The most distinctive feature of this site is a cysteine, the second of a closely spaced pair, lying on a helix with a histidine one turn further along. Around it is a mixed surface: small alanines and a leucine, a tyrosine from a distant helix, and charged side chains at the edges. A binder has to satisfy all of these at once.

The target is a carboxymuconolactone decarboxylase-like domain-containing protein from bacteria, and the binder is a nanobody, a single antibody domain that makes contact through three loops, CDR1, CDR2 and CDR3. Residues in both chains are numbered sequentially along the sequences shown.

Target sequence: MTMAPGTAPTPRMNLKQLTPKVSAAMGELHAAAALAASEAGVEPELLELIRIRASQLNGCAFCLDLHTKDARAHGESDQRLHTLSAWRETPFFTDRERAALALTEAVTSVQDGHVPDEVYRAACEVWDEPQVAAIIWAAVVINAYNRTAISTRMIPG

Starting nanobody: QVQLVESGGGLVQAGGSLRLACIASGRSISYISVAWFRQAPGKEREFVAAIRSNGVYTYYGESVKGRFTISRDNAKNTVYLQMNRLKPEDTAVYFCAATLSPDINYDEESDYDFWGQGTQVTVSS

In silico complex, binder last:
Amino acid sequence: MTMAPGTAPTPRMNLKQLTPKVSAAMGELHAAAALAASEAGVEPELLELIRIRASQLNGCAFCLDLHTKDARAHGESDQRLHTLSAWRETPFFTDRERAALALTEAVTSVQDGHVPDEVYRAACEVWDEPQVAAIIWAAVVINAYNRTAISTRMIPG
Amino acid sequence: QVQLVESGGGLVQAGGSLRLACIASGRSISYISVAWFRQAPGKEREFVAAIRSNGVYTYYGESVKGRFTISRDNAKNTVYLQMNRLKPEDTAVYFCAATLSPDINYDEESDYDFWGQGTQVTVSS
Repeated sequence: MTMAPGTAPTPRMNLKQLTPKVSAAMGELHAAAALAASEAGVEPELLELIRIRASQLNGCAFCLDLHTKDARAHGESDQRLHTLSAWRETPFFTDRERAALALTEAVTSVQDGHVPDEVYRAACEVWDEPQVAAIIWAAVVINAYNRTAISTRMIPG
Repeated sequence: QVQLVESGGGLVQAGGSLRLACIASGRSISYISVAWFRQAPGKEREFVAAIRSNGVYTYYGESVKGRFTISRDNAKNTVYLQMNRLKPEDTAVYFCAATLSPDINYDEESDYDFWGQGTQVTVSS
């Protein structure tokens, strides 16, 4: 759909209203993934970076707005947020964060190399197995929400 | 499965204050969004206030903005609605609602999965 400059897309259907059981199940998956990360010791700040990075790659404005606000609520700096899309070019992210971000990008663009062995191994060097699982799940879940938000033209509020 | 129980309703004089509580059980409110809706006799249910799952973003209906404050206490698994400068038009049954979904329209009642039974608030002149 082509929009005039300066106007937001017209929202489409509301999936929660039309398929409430599917939306409820997605919510349960989201909650379970967040709990798994907490139990494994993956900090909530990193979960927001994962969510934001995937949302940048997929171009999900709704998810970017939501999770940037959440990241700031967890104390994230403007500098790190503004440079996250180019994280490789900065010293602002730890080795653990960089490994998680690389894994997130690979899971998001899964068709490009099917999560290359070097990316997976790098994550396993700095994260234990439950932590790597939690990072993968966080990336998968945000990608699902990116897809529903984009498909139905959800706009930031 | 989430169960919600409202409390704190009652009769109050115009200009007064009440604090409603929505006590959740079955799941931690740390990962859920919670809202208050109200329904006056003969009217449709309307949005009052919401607090997002992260606990930071709050939203208010235009008629209550500046007078009502929604907050959460994760340790007590409770969401509060502080209602100040109450008016007779605030008279209604107040319902607490919740969802696990992070991607909802905060003011849309059909986006909330779990509902309490309601608590009556009556504001006299």

All the structures here were modelled, and whether a mutation strengthened, weakened or left binding unchanged was likewise computed, not measured.

In the starting model, CDR1 placed Arg27 in a salt bridge with the target's Glu28 and Tyr31 against Ala34. In CDR2, Arg52 lay on Leu66, Asn54 hydrogen-bonded to Asp70, Val56 met Ala73 and Tyr57 sat on Lys69. The long CDR3 ran from Leu100, against Gly27 and Glu28, to Asp113, which formed a salt bridge with Lys16. This design was the first template, and a variant replaced it only if it was predicted to bind more tightly.

The first variant carried D103W, in the middle of CDR3. Asp103 had rested against the target's Tyr145 and little else. Computed binding was essentially unchanged, so the template stayed. Trp103 spread over Phe62, Cys63, Leu66, Tyr145, Ala149 and Met154, but the CDR3 contacts of Ile104, Ser110 and Asp111 with Lys16 and Gln17 disappeared. The new hydrophobic contact may simply have been offset by those losses.

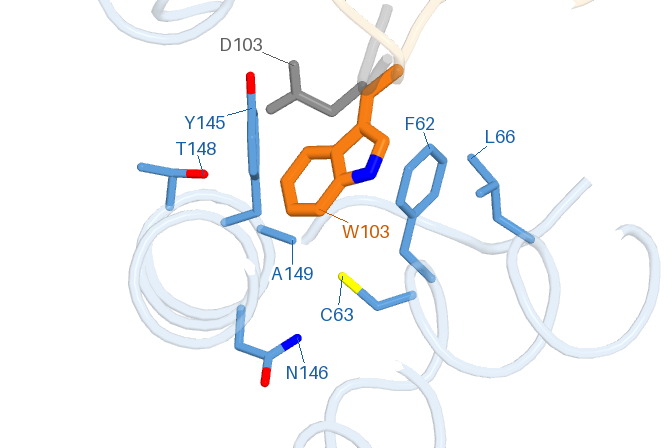
D103W in CDR3, with the old side chain in gray, the new one in orange and target residues including Phe62, Cys63, Leu66 and Tyr145 in blue. Dashes in these pictures mark polar contacts in a single prediction; some don't hold up in repeat predictions, and the text doesn't count them.

The next variant paired P102F with D103P. Pro102 had touched the target's His30 and Tyr145, and Asp103 had touched Tyr145. Together the mutations were predicted to be damaging, and the template was kept. The model gave no reliable placement for either new residue, so the contacts do not explain the result. Moving a proline changes where the loop backbone is stiff, which may have mattered, but the two changes cannot be separated.

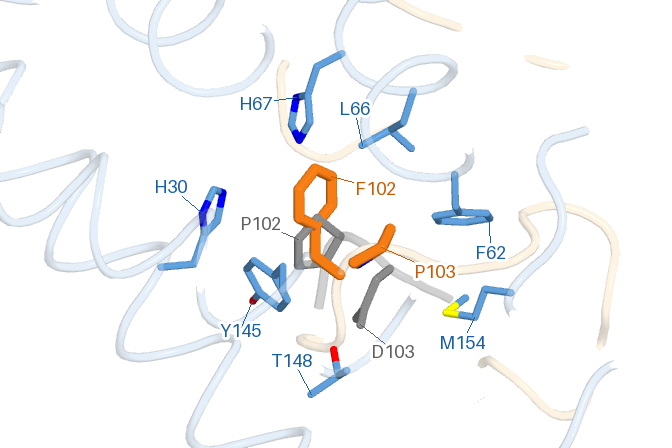
P102F and D103P in CDR3, near the target's His30, Leu66, His67 and Tyr145.

In CDR1, Y31T replaced a tyrosine whose ring lay against Ala34 on the target. In silico, the variant and the template came out about level, and the template was retained. Thr31 made no lasting contact with the target. The tyrosine's contact was probably worth little in this context.

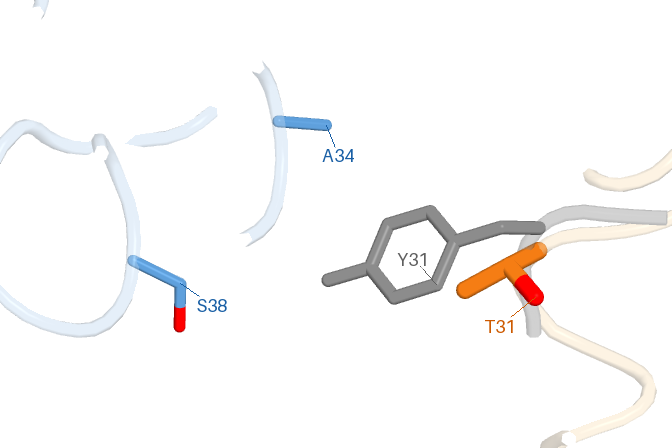
Y31T in CDR1, beside the target's Ala34 and Ser38.

The same position was then tested with Y31V, again removing the ring that met Ala34. This too was predicted to be tolerated, with no gain to carry forward. Val31 also lacked a steady contact, Tyr57 picked up Ala73, and the hydrogen bond from Asp111's backbone to Lys16 was lost. Polar threonine and greasy valine gave the same outcome, which suggests that polarity is not decisive here.

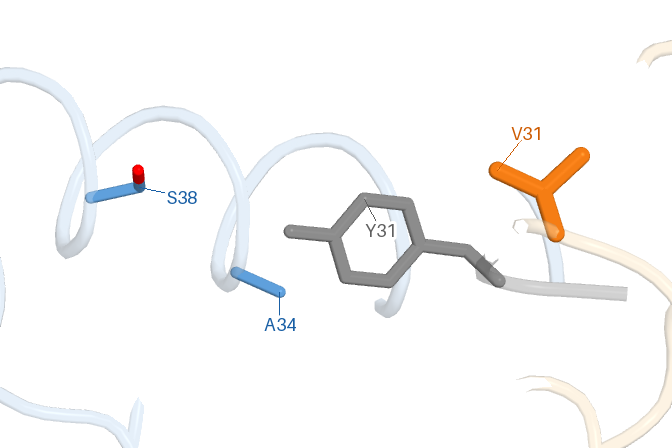
Y31V in CDR1, beside the target's Ala34 and Ser38.

I104P changed a CDR3 residue that lay against the target's Lys16. The variant underperformed the template in silico and was set aside. No dependable position emerged for Pro104. Losing the Lys16 contact is unlikely to be the whole story, since D103W lost it too without a predicted penalty. Proline's rigidity is a plausible cause, because it restricts the shapes a loop can adopt.

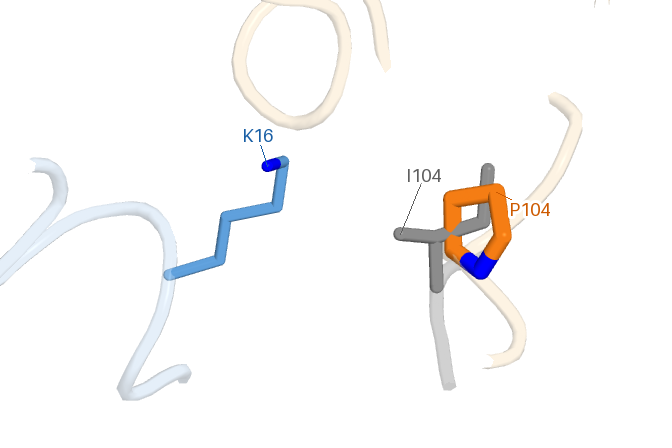
I104P in CDR3 near the target's Lys16, with the variant laid onto the earlier design's pose.

Another CDR3 variant combined S101N with D103F. Ser101 had only grazed Lys16, Ser23 and Gly27, while Asp103 met Tyr145. Computed binding neither rose nor fell appreciably, and the template did not change. Phe103 reached Phe62, Cys63, Tyr145, Ala149 and Met154, and Asn101 added a slight touch on Tyr145. Ile104 again came away from Lys16. As with tryptophan, more aromatic contact brought no net predicted benefit, though here two mutations share the result.

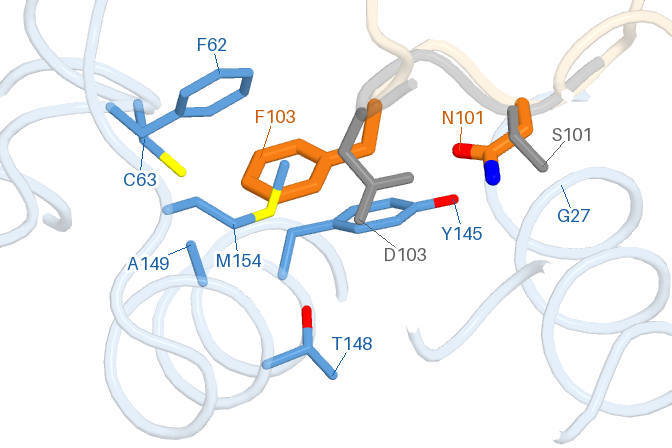
S101N and D103F in CDR3, near the target's Gly27, Phe62, Cys63 and Tyr145.

L100G removed the side chain at the start of the CDR3 contact region, where Leu100 had covered the target's Gly27 and Glu28. The variant was predicted to bind more weakly, so Leu100 remained in the template. Gly100 had no trustworthy modelled placement. The likely reason is the loss of hydrophobic bulk, perhaps along with the extra flexibility that glycine gives a loop.

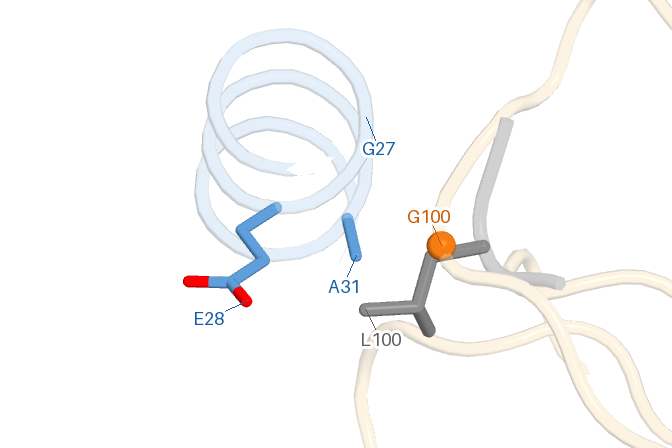
L100G in CDR3, near the target's Gly27, Glu28 and Ala31.

Position 100 came up again in a variant with L100E and S101Q. Leu100 still covered Gly27 and Glu28, and Ser101 made only glancing contact with Lys16, Ser23 and Gly27. Computed binding went down, and neither mutation was kept. Neither new side chain could be placed with confidence. A glutamate at 100 would bring negative charge close to the target's own Glu28, a plausible source of trouble, but S101Q may have contributed.

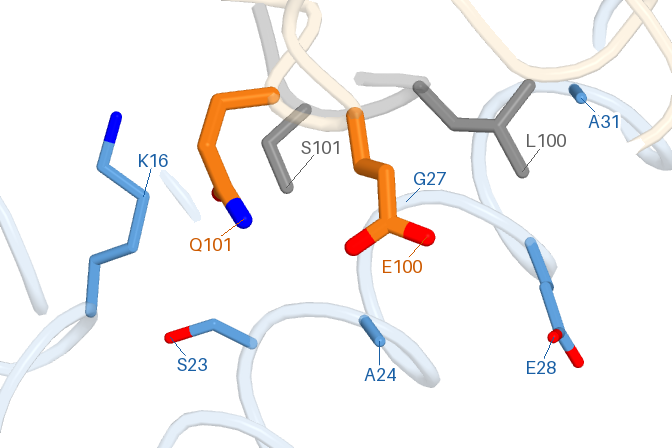
L100E and S101Q in CDR3, near the target's Lys16, Gly27, Glu28 and Ala31.

D103I put a branched, greasy side chain where Asp103 had met Tyr145. It was predicted to be tolerated, no better and no worse, and the template stood. Ile103 contacted Phe62, Leu66 and Tyr145, while Ile104 lost its hold on Lys16. The pattern resembled that of the tryptophan and phenylalanine variants: hydrophobic contact was gained near the cysteine, and a contact at Lys16 was given up.

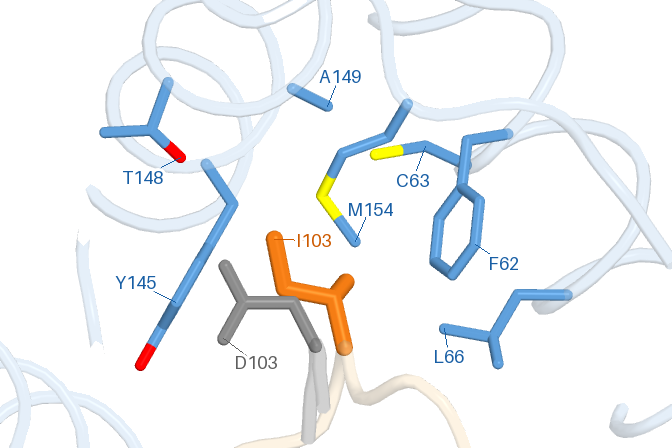
D103I in CDR3, near the target's Phe62, Leu66, Tyr145 and Met154.

D103H tried a ring that is also polar at the same spot, again in place of an aspartate touching Tyr145. This variant outperformed the template in silico and became the new template. His103 lay against Leu66 and Tyr145 and hydrogen-bonded to the target's His67, while Ser101 gained a hydrogen bond to Tyr145. Pro102 lost its contact with Tyr145, and Asp111 its backbone hydrogen bond to Lys16. Histidine's mix of aromatic surface and hydrogen-bonding ability probably suits this spot, where greasy and polar groups sit side by side.

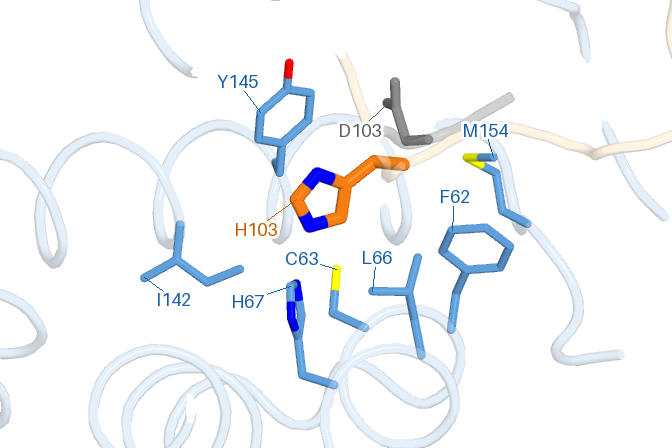
D103H in CDR3, near the target's Leu66, His67 and Tyr145.

On this template, R52K and G55K were introduced together in CDR2. Arg52 now formed a salt bridge with the target's Asp70, lay on Leu66 and hydrogen-bonded to that residue's backbone, while Gly55 skimmed Asp70 and Ala73. The pair was predicted to be severely damaging, and the template kept both original residues. Neither lysine had a reliable modelled position. Lysine keeps arginine's positive charge, so charge alone cannot account for the drop. Arginine's broader hydrogen-bonding group may matter, as may the bulk added at Gly55, but the pair leaves that open.

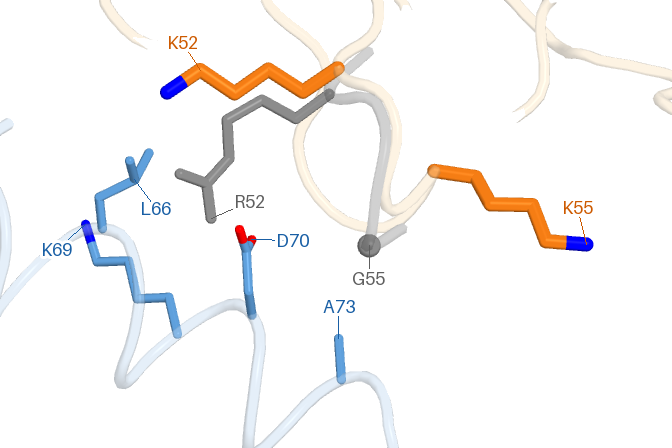
R52K and G55K in CDR2, near the target's Leu66, Lys69, Asp70 and Ala73.

S101N was then tested alone. In the current template, Ser101 hydrogen-bonded to the target's Tyr145. The computed result was a near tie, and serine stayed. Asn101 kept the hydrogen bond and added contact with the tyrosine's surface, while in CDR2 Asn54 bonded to Asp70 and Val56 met Ala73. These apparent gains brought no predicted improvement, and the contacts do not say why.

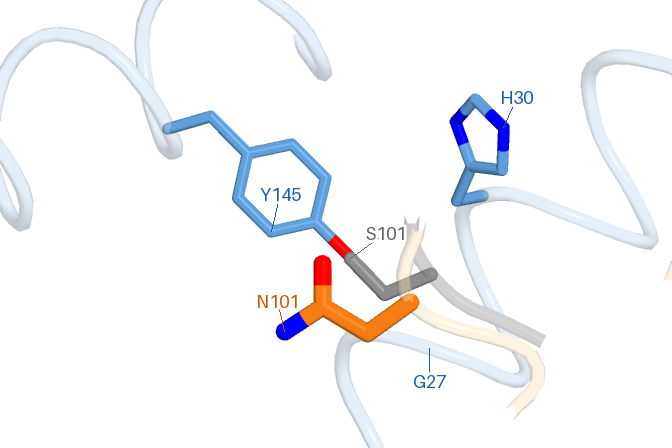
S101N in CDR3, near the target's Gly27, His30 and Tyr145.

One variant joined V56G in CDR2 to L100F in CDR3. Val56 had only brushed Ala73, and Leu100 covered Gly27 and Glu28. Computed binding went up, and both mutations entered the template. Phe100 held the same two target residues as leucine had, and Gly56 still brushed Ala73. Nearby, Tyr31 reached Leu35, while Asn54 and the backbone of Gly55 each hydrogen-bonded to His74. A larger hydrophobic side chain at 100 fits the earlier losses with glycine and glutamate, but the gain belongs to the pair.

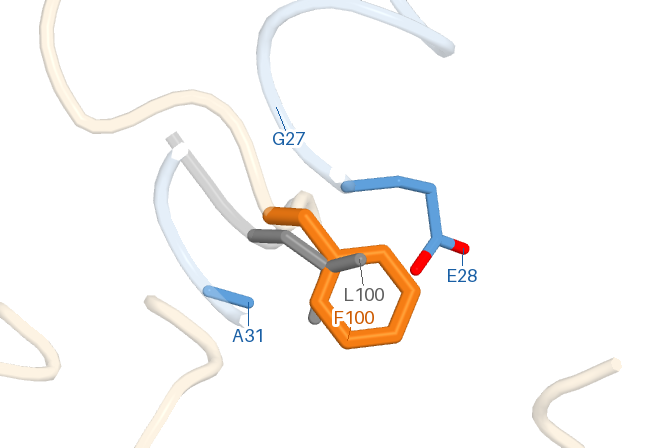
L100F, from the variant that also carried V56G, near the target's Gly27, Glu28 and Ala31.

N54S shortened a CDR2 side chain that hydrogen-bonded to the target's Glu48 and His74 and lay against His74. The variant was predicted to bind more tightly, and Ser54 joined the template. Serine kept both hydrogen bonds and shifted its packing to Asp70. A small polar group appears sufficient here, although the contacts do not show why it should do better than asparagine.

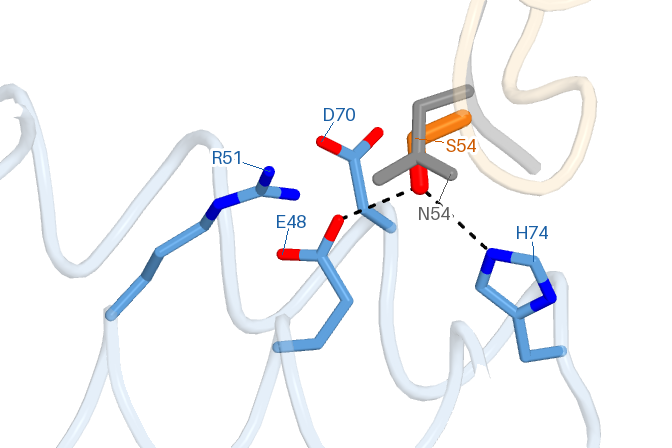
N54S in CDR2, near the target's Glu48, Asp70 and His74.

D113L, at the far end of CDR3, replaced the aspartate that formed a salt bridge with the target's Lys16. Computed binding fell sharply, so Asp113 was retained. Leu113 lay against Gln17 instead, and in CDR2 Arg52 and Ser54 lost contact with Asp70, with Ser54 also losing its hydrogen bond to His74. The simplest inference is that a greasy side chain cannot replace a negative charge facing a lysine.

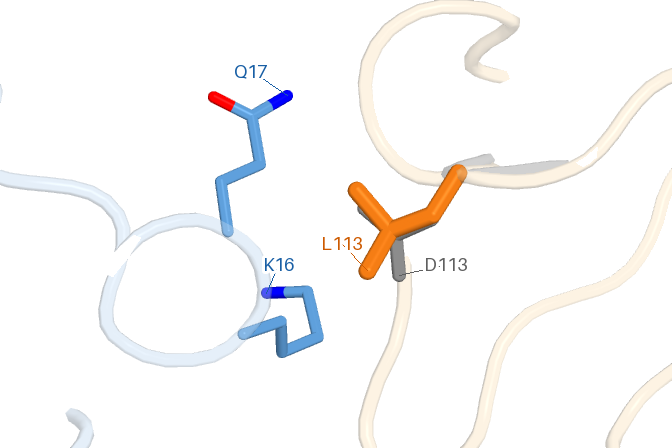
D113L in CDR3, near the target's Lys16 and Gln17, with the old binder laid onto the new pose.

N105R and Y106H were made together in the middle of CDR3. Asn105 had brushed the target's Phe62, and Tyr106 had brushed Leu66. The double variant was predicted to be advantageous and was carried forward. Arg105's side chain hydrogen-bonded to the backbone of Ile155, in the loop near the target's C-terminus, while His106 just grazed Gly157. His103 lost its contact with Phe62, and Asp111 its contact with Lys16. Arginine's long, polar side chain probably helped it reach that loop, but the two mutations were never tested apart.

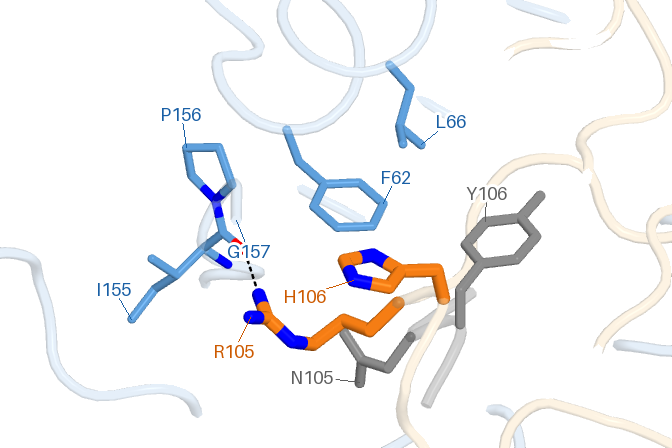
N105R and Y106H in CDR3, near the target's Phe62, Leu66, Ile155 and Gly157.

That variant was the best design overall. It carries N54S, V56G, L100F, D103H, N105R and Y106H, and is predicted to bind far more tightly than the starting nanobody.

Final nanobody: QVQLVESGGGLVQAGGSLRLACIASGRSISYISVAWFRQAPGKEREFVAAIRSSGGYTYYGESVKGRFTISRDNAKNTVYLQMNRLKPEDTAVYFCAATFSPHIRHDEESDYDFWGQGTQVTVSS

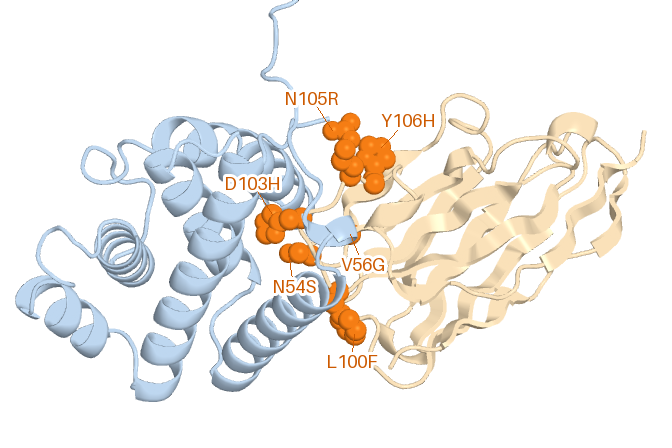
The whole final complex, with the target in pale blue, the binder in pale orange and the side chains that differ from the start as orange spheres.

Taken together, the predictions favor a binder that matches charge at the edges of this site and places a ring with some polarity near its center. At position 113, a negative side chain facing the target's Lys16 looks important, and leucine was a poor substitute. Arg27 pairs with Glu28, though it was never varied. Arg52, which pairs with Asp70, looks worth keeping, with the caution that its lysine replacement was tested only alongside G55K.

Position 100 favors a hydrophobic side chain over Gly27 and Glu28. Glycine was predicted to be worse, glutamate was worse in a pair, and phenylalanine was part of an improved pair. At 103, histidine beside Leu66, His67 and Tyr145 was the only replacement with a predicted gain. Purely greasy residues there made more contacts without improving the prediction. At 54, a small polar residue that can reach Glu48 and His74 is favored, and an arginine at 105 may help by reaching the backbone of Ile155.

Positions 31 and 101 look more forgiving: threonine or valine at 31 and asparagine at 101 changed little. The predictions advise against proline at 104, and they urge caution with proline at 103, which was tested only together with P102F. The broader lesson is that adding contact is not enough. A new side chain has to suit its neighbors without costing the binder its hold elsewhere.